The target is the BRCT domain of rat XRCC1, a scaffold protein in DNA repair. Its site combines helices and loops, and the binder facing it is an antibody Fv. Nothing here rests on measured binding: structures and outcomes alike are computed.

Target sequence: ELGKILQGVVVVLSGFQNPFRSELRDKALELGAKYRPDWTPDSTHLICAFANTPKYSQVLGLGGRIVRKEWVLDCYRMRRRLPSRRYLM

Starting binder: VH: QVQLVQSGAEVKKPGASVKVSCKAFGYTFIYHNIHWVRQAPGQGLEWVGWINPELGVTNYAQKFQGRVTMTRDTSISTAYMELSRLRSDDTAVYYCARIGGGFGELAIWGQGTMVTVSS VL: DIQMTQSPSSVSASVGDRVTIACRASESIGNYLNWYQQRPGKAPQLLIYAASSLQSGVPSRFSGSGSGTDFTLTINSLQPEDFATYYCQQVGSLTSTFGGGTKLEIK

This is the structural model for those sequences.
Amino acid sequence: ELGKILQGVVVVLSGFQNPFRSELRDKALELGAKYRPDWTPDSTHLICAFANTPKYSQVLGLGGRIVRKEWVLDCYRMRRRLPSRRYLM
Amino acid sequence: QVQLVQSGAEVKKPGASVKVSCKAFGYTFIYHNIHWVRQAPGQGLEWVGWINPELGVTNYAQKFQGRVTMTRDTSISTAYMELSRLRSDDTAVYYCARIGGGFGELAIWGQGTMVTVSS
Amino acid sequence: DIQMTQSPSSVSASVGDRVTIACRASESIGNYLNWYQQRPGKAPQLLIYAASSLQSGVPSRFSGSGSGTDFTLTINSLQPEDFATYYCQQVGSLTSTFGGGTKLEIK
Repeated sequence: ELGKILQGVVVVLSGFQNPFRSELRDKALELGAKYRPDWTPDSTHLICAFANTPKYSQVLGLGGRIVRKEWVLDCYRMRRRLPSRRYLM
Repeated sequence: QVQLVQSGAEVKKPGASVKVSCKAFGYTFIYHNIHWVRQAPGQGLEWVGWINPELGVTNYAQKFQGRVTMTRDTSISTAYMELSRLRSDDTAVYYCARIGGGFGELAIWGQGTMVTVSS
Repeated sequence: DIQMTQSPSSVSASVGDRVTIACRASESIGNYLNWYQQRPGKAPQLLIYAASSLQSGVPSRFSGSGSGTDFTLTINSLQPEDFATYYCQQVGSLTSTFGGGTKLEIK
């Protein structure tokens, strides 16, 4: 089921511009993820355009999992949850 | 049960190095950062640094930069902290701790390793 | 490095009392603050994360509040097992720091 593929995932986005940023967020939501505009205690993944930015470093230190946009896009295209390890930044 | 088990007590002379190990049980080791925190006798907690076991990325407190090295061996789910050029004021209990979630909170602690530096 | 100042450094109280412990950061850290309890001879234990979120298994008599630079840990109706040292920890910068600790002693 499409809406359960990213069940339990709480995403924050960093480094993307609209309209793509909105499209990426909407795809994550359609896959069953929750979205936060900034990092929260229940956030799980940062979808990040660039490594070694202040946001990237902060989230890595807090223990968040940081992945490229392709993780969400490929999960959407393939209609299944792909291992995020292959997309780590 | 989720658990961190540390290596035994060490006695060292000034100028030597020490390497403390922290073996993880009951969870997938690479998914959670490991922090190191020390406590001198009768004193408070002092943050030393962290390692991300999956990426091998580290971050150290400024005080320890240049003297501390944090590593890990993912094949045996073990993190290491090595402190060089030891001084008597490095005498402390050294703890490893695992974050619990995504807010840097240290939810699981090892039992501590006493390192004594004396001439 | 962000400095964390805890006060008081020690407090004497009786079973059943309400105690507050303060922690002040040298610059704003939002809600990036965690609280720990350490009993004598034991490793620390997490109590509160994100300033006010109670860690699983921690009794509800513990609560945290504050944001920015001023934070408070409150213990309602002290129990014998609560006599310990308490530490705050900031995680708002790339390098973390602990406060100096507050020792809670039985009166």

Numbering is sequential along each chain, with no antibody scheme applied. The site's helices supply target Y56, S57, Q58, L60, G61, L62 and R85, and its loops supply W39, T40, P41, G63, G64, R65, L88 and M89. Each design is built on and compared with the reference, the best design so far, which is initially the starting binder.

Q: Does heavy-chain Y31N+G104R render the binder less effective at binding the target?

A: Yes, it is predicted to be far less effective. In the reference, heavy-chain Y31 rests against target R65, and heavy-chain G104 in CDR-H3 makes a backbone-to-backbone hydrogen bond with target L62. Such a close approach may leave no room for arginine, but the variant cannot be placed reliably, and neither substitution is tested alone.

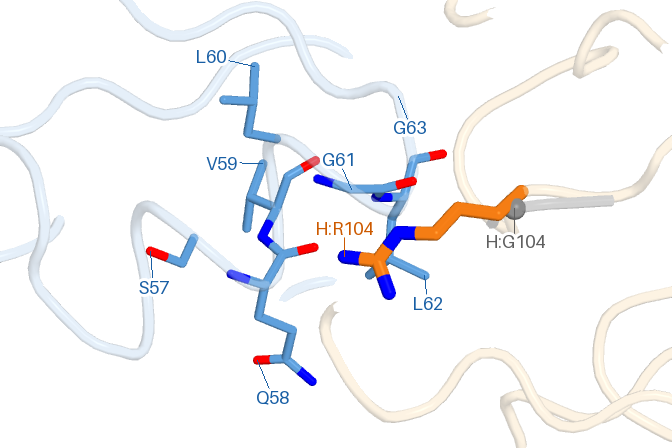
Heavy-chain G104R is laid onto the reference pose near target S57 to G63, with the old side chain gray, the new one orange and target residues blue. Only one of the repeated predictions is pictured each time, with dashes for its possible hydrogen bonds; some don't hold up in repeat predictions, and the text doesn't count them.

Q: If you tried heavy-chain N33Q+G104S, what outcome for binding would you anticipate?

A: A large predicted decline. Heavy-chain N33 in CDR-H1 hydrogen-bonds to the backbone of target L60, as heavy-chain G104 does to that of target L62. Enlarging both residues could upset this spacing, although the model offers no trustworthy arrangement to check.

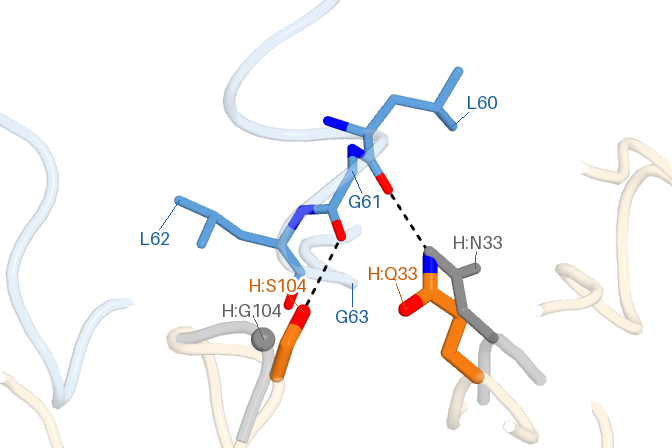
Heavy-chain N33Q+G104S is shown with target L60, G61, L62 and G63.

Q: Will heavy-chain Y31L+G101I let the binder engage the target more strongly?

A: No, less strongly, by prediction. Heavy-chain position 31 trades its packing against target R65 for a backbone hydrogen bond, and heavy-chain E54 loses its salt bridge to that arginine. Heavy-chain position 101 goes from grazing target L62 and G63 to grazing P41. The disturbance around R65 is a plausible cause, but this pair cannot establish it.

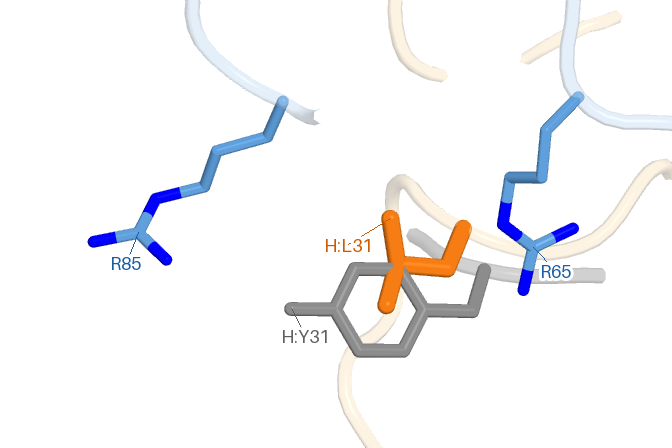
Heavy-chain Y31L is shown with target R65 and R85.

Q: Can I order heavy-chain E54Q without worrying about losing binding?

A: Yes, predicted binding holds about steady, and the reference stays. This CDR-H2 residue gives up its salt bridges with target R65 and R85 but still lies against target L88, while heavy-chain Y31 gains contact with R85. Either the charge here is worth little or the new packing compensates.

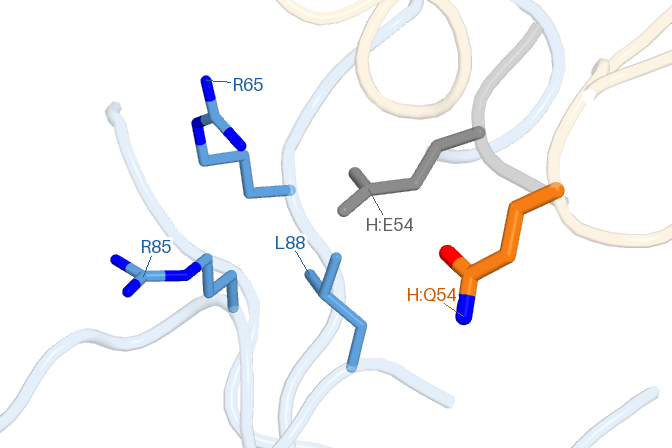
Heavy-chain E54Q is shown with target R65, R85 and L88.

Q: How does heavy-chain Y31F+W50F+N52D compare with the reference in affinity?

A: Its predicted affinity falls far short. In the reference, heavy-chain W50 covers target L60 and G61, heavy-chain N52 brushes L60, and heavy-chain Y31 meets target R65. A smaller ring or a charge beside leucine might hurt, but without a dependable pose the cause remains open.

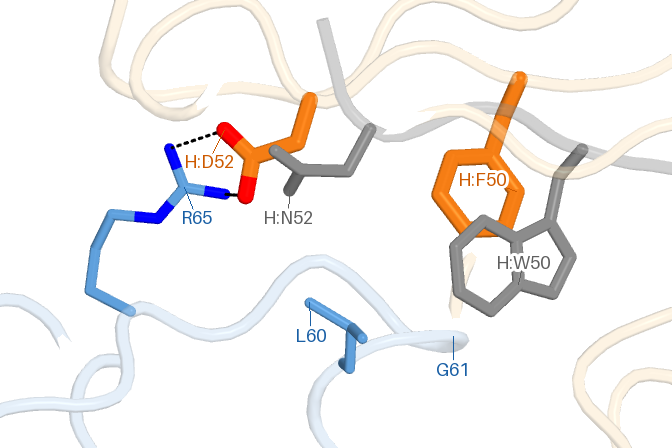
Heavy-chain W50F+N52D is shown with target L60, G61 and R65.

Q: Can heavy-chain N33W be regarded as beneficial for engagement of the target?

A: No, it is computed to be highly detrimental, and no convincing complex emerges. The compact asparagine amide hydrogen-bonds to the backbone of target L60. A bulky indole probably cannot reproduce that geometry in the space available.

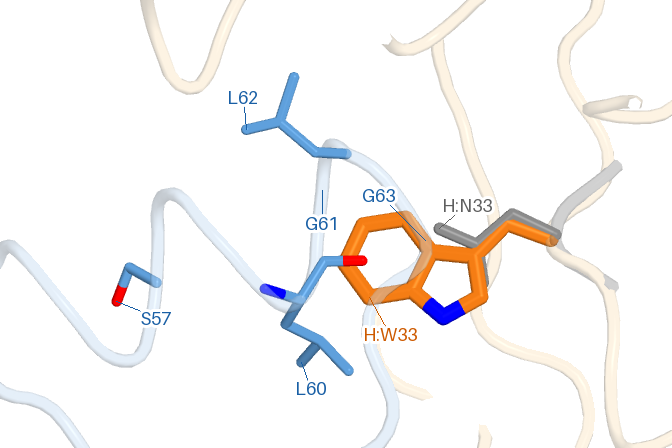
Heavy-chain N33W is laid onto the reference pose near target S57 and L60 to G63.

Q: Does heavy-chain Y31D+E54Y with light-chain G30S make the binder less effective?

A: No, it is predicted to be more effective, and this design becomes the reference. The salt bridges with target R65 and R85 pass from heavy-chain position 54 to D31, which also keeps the packing against R65. Heavy-chain Y54 lies against target L88, and neighbouring heavy-chain L55 now reaches target M89. Light-chain position 30 makes no lasting contact before or after. A carboxylate facing the arginines and a ring facing the hydrophobic residues seem a better division of labour, though no substitution can be credited alone.

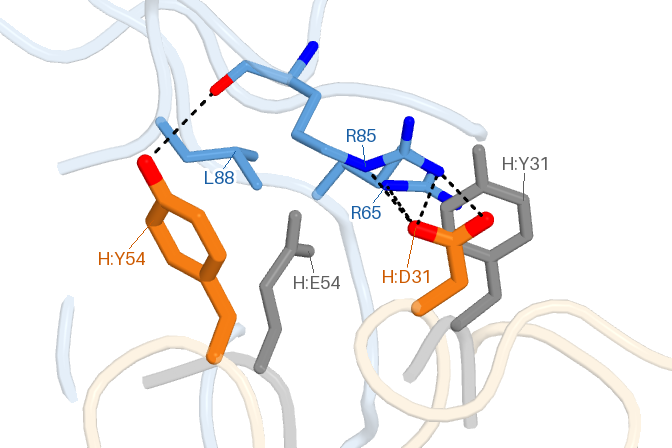
Heavy-chain Y31D+E54Y is shown with target R65, R85 and L88.

Q: What would you anticipate from heavy-chain I99V with light-chain S53R?

A: A predicted improvement, so both are carried forward. Light-chain S53 in CDR-L2 hardly reaches target P41, whereas the longer arginine settles against it. Heavy-chain position 99, now smaller, still skims target L62 but no longer G63, and heavy-chain N52 gains packing against target L60. Fuller coverage of the proline or an easier central fit could explain the gain.

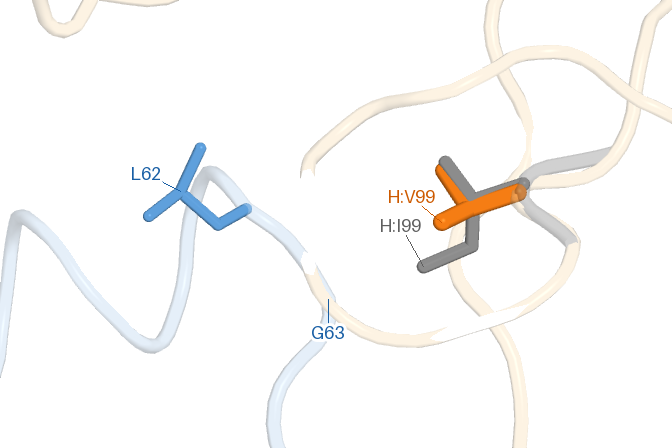
Heavy-chain I99V is shown with target L62 and G63.

Q: Will heavy-chain G101I alone let the binder engage more strongly?

A: Yes, more strongly in the model, and it joins the reference. The residue exchanges faint contact with target L62 and G63 for faint contact with P41. Elsewhere, heavy-chain N33 gains packing against target G63, and heavy-chain L55 loses it at target L60. The direct contacts explain little, so the benefit may come through the shape of CDR-H3. The earlier decline with heavy-chain Y31L+G101I may therefore reflect Y31L, though the surrounding sequence also differs.

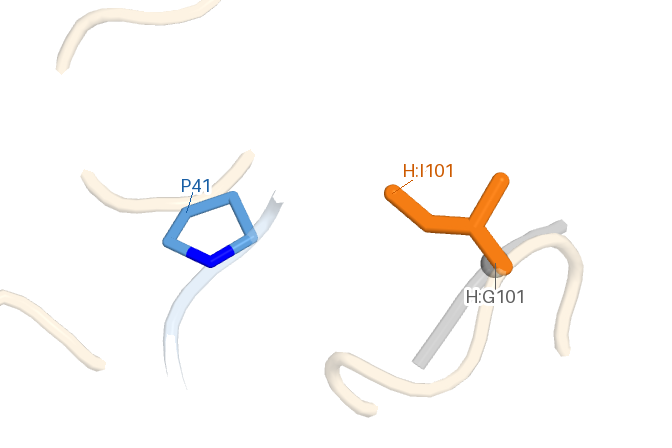
Heavy-chain G101I is shown with target P41.

Q: Can I order heavy-chain T28W+V99L and expect to keep binding?

A: No, predicted binding drops sharply. Heavy-chain T28 leans on target R85, while tryptophan, despite its size, finds no stable contact. Heavy-chain L99 only skims target G61, L62 and G63, and heavy-chain N33 loses its packing against G63. Either the loss at R85 or an altered central fit could be responsible.

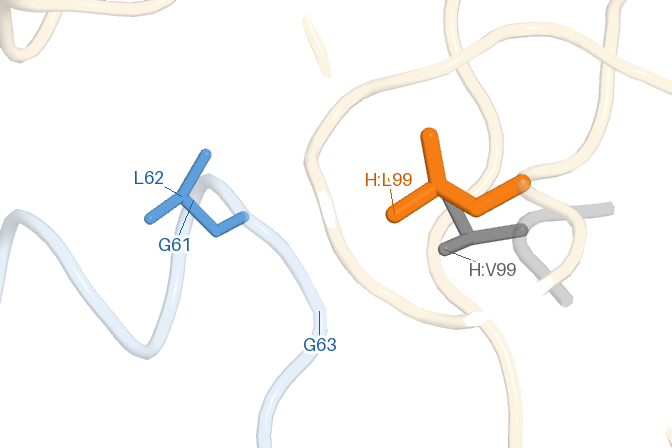
Heavy-chain V99L is shown with target G61, L62 and G63.

Q: How does the affinity of light-chain V91A compare with that of the reference?

A: It is predicted to fall far below it. Light-chain V91 in CDR-L3 sits against target L62, which alanine scarcely reaches. With no other substitution involved, hydrophobic coverage of this leucine appears important.

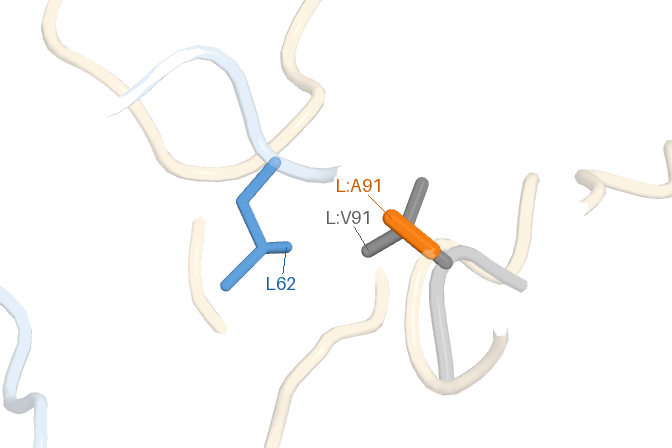
Light-chain V91A is shown with target L62.

Q: Can heavy-chain N33D be considered beneficial?

A: No, the modelled effect is strongly detrimental. The hydrogen bond to the backbone of target L60 and the packing against G63 fade to glancing contacts, and heavy-chain N52 loses its packing against L60. New contacts from heavy-chain Y54 to target R85, heavy-chain I101 to target P41 and light-chain Y32 to target Q58 do not compensate. Aspartate matches asparagine in size but is charged and lacks its hydrogen-bond donor, which suggests that the amide itself matters.

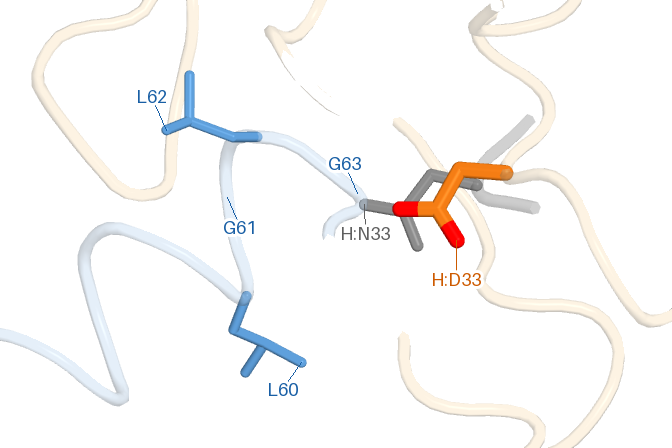
Heavy-chain N33D is shown with target L60, G61, L62 and G63.

Q: Does heavy-chain G102H with light-chain R53V render the binder less effective?

A: Yes, far less effective by prediction. Heavy-chain H102 keeps the backbone hydrogen bond to target W39 and adds packing against W39 and T44, while light-chain V53 still meets target P41. Heavy-chain L55 regains target L60, and heavy-chain N33 gains a hydrogen bond to the backbone of target G61 but loses its packing against G63. That loss may signal a shifted fit, but the contacts do not readily explain so large a decline.

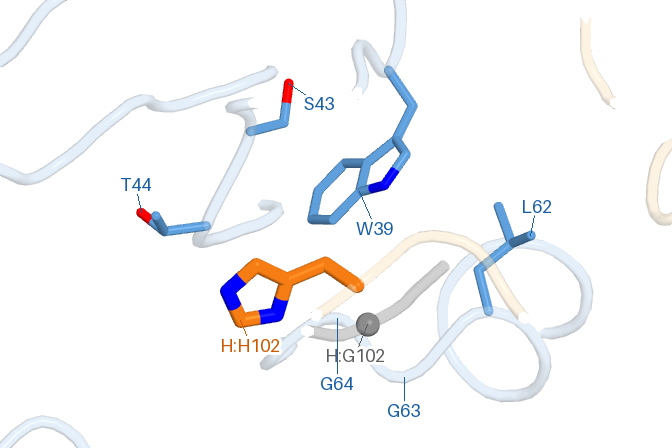
Heavy-chain G102H is shown with target W39, S43, T44 and L62 to G64.

Q: If you tried heavy-chain D31E+W50M, what would you expect?

A: A decline in computed binding. Heavy-chain E31 retains the salt bridge with target R65 but not R85, so length may matter as well as charge. Heavy-chain M50 merely brushes target L60 and G61, where tryptophan lays a broad, flat surface. Either loss could contribute.

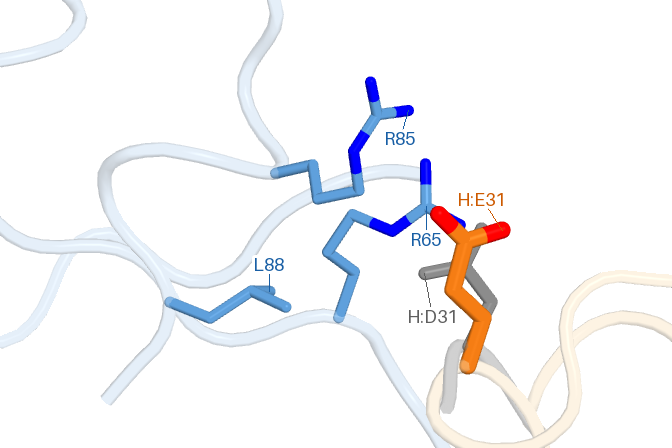
Heavy-chain D31E is shown with target R65, R85 and L88.

Q: Will light-chain Y32N strengthen engagement of the target?

A: No, it is predicted to weaken it greatly. This CDR-L1 tyrosine hydrogen-bonds to target Q58 and rests against L62. Asparagine keeps only a trace of contact with L62, and heavy-chain F103 loses its backbone hydrogen bond to that residue. Tyrosine's reach and ring seem to support the fit of both chains.

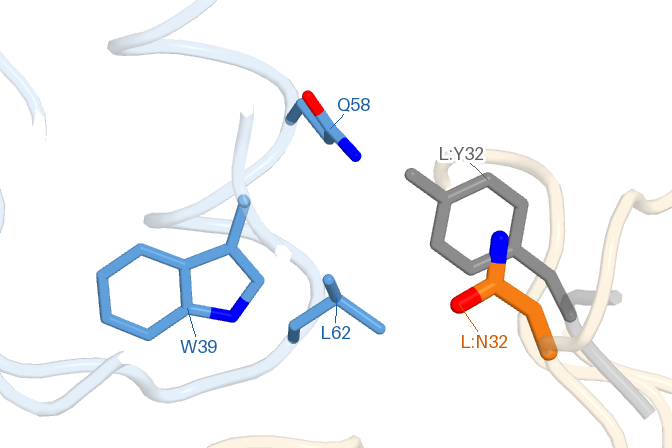
Light-chain Y32N is shown with target W39, Q58 and L62.

Q: Can I order heavy-chain N33H with light-chain A50I without losing binding?

A: No, binding is expected to drop steeply. Heavy-chain H33 touches target L60 and G63 but lacks asparagine's hydrogen bond. Light-chain I50 meets target P41 as alanine does, and light-chain Y32 gains packing against target Q58. However, heavy-chain N52 loses its packing against L60, and heavy-chain G102 its hydrogen bond to target W39. The other replacements of heavy-chain N33 make histidine the likelier cause, without clearing isoleucine.

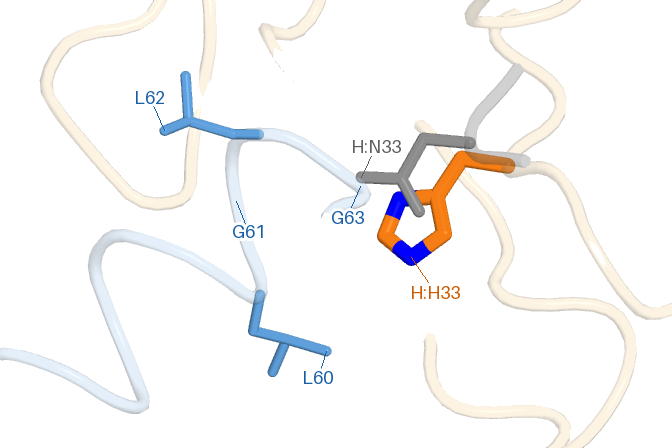
Heavy-chain N33H is shown with target L60, G61, L62 and G63.

Q: How does heavy-chain G102S measure up to the reference in affinity?

A: It falls short in the prediction. Serine preserves the backbone hydrogen bond to target W39, rests against that residue and hydrogen-bonds to the backbone of target S43. Yet heavy-chain N33 loses its packing against target G63, just as in the design with heavy-chain H102. Glycine may allow a loop conformation worth more than the added contacts.

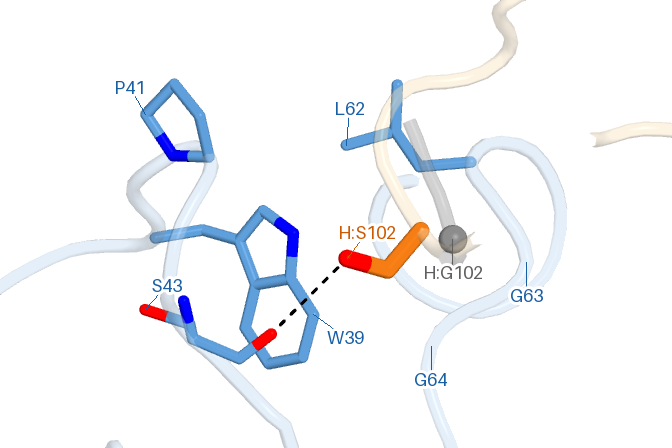
Heavy-chain G102S is shown with target W39, P41, S43 and L62 to G64.

The best design overall carries heavy-chain Y31D+E54Y+I99V+G101I and light-chain G30S+S53R. It is predicted to bind far better than the starting binder, and its interface is modelled with confidence.

Final binder: VH: QVQLVQSGAEVKKPGASVKVSCKAFGYTFIDHNIHWVRQAPGQGLEWVGWINPYLGVTNYAQKFQGRVTMTRDTSISTAYMELSRLRSDDTAVYYCARVGIGFGELAIWGQGTMVTVSS VL: DIQMTQSPSSVSASVGDRVTIACRASESISNYLNWYQQRPGKAPQLLIYAASRLQSGVPSRFSGSGSGTDFTLTINSLQPEDFATYYCQQVGSLTSTFGGGTKLEIK

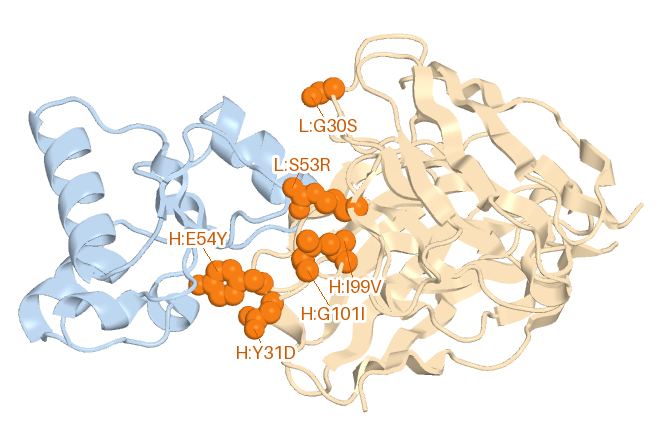
The whole final complex is shown with the target pale blue, the binder pale orange and the side chains that differ from the start as orange spheres.

The predictions favor a close fit around target L60 to G63. That calls for the small amide of heavy-chain N33, the broad ring of heavy-chain W50, and backbone hydrogen bonds from heavy-chain F103 and G104, with aromatic light-chain Y32 and branched light-chain V91 covering target L62. Near target W39 they favor glycine at heavy-chain 102 and isoleucine at 101, while heavy-chain F103 and light-chain Y49 and A50 gather around target P41.

Other preferences rest on combined substitutions and are less certain: a short acid at heavy-chain 31 for target R65 and R85, threonine at heavy-chain 28 beside R85, a ring at heavy-chain 54 for target L88, valine at heavy-chain 99, and arginine at light-chain 53 for target P41. The predictions discourage replacing heavy-chain N33, adding side chains at heavy-chain 102 and probably 104, and shrinking the residues that cover target L60 and L62. Extra contacts at the edge do not appear to repay a disturbed fit at the centre.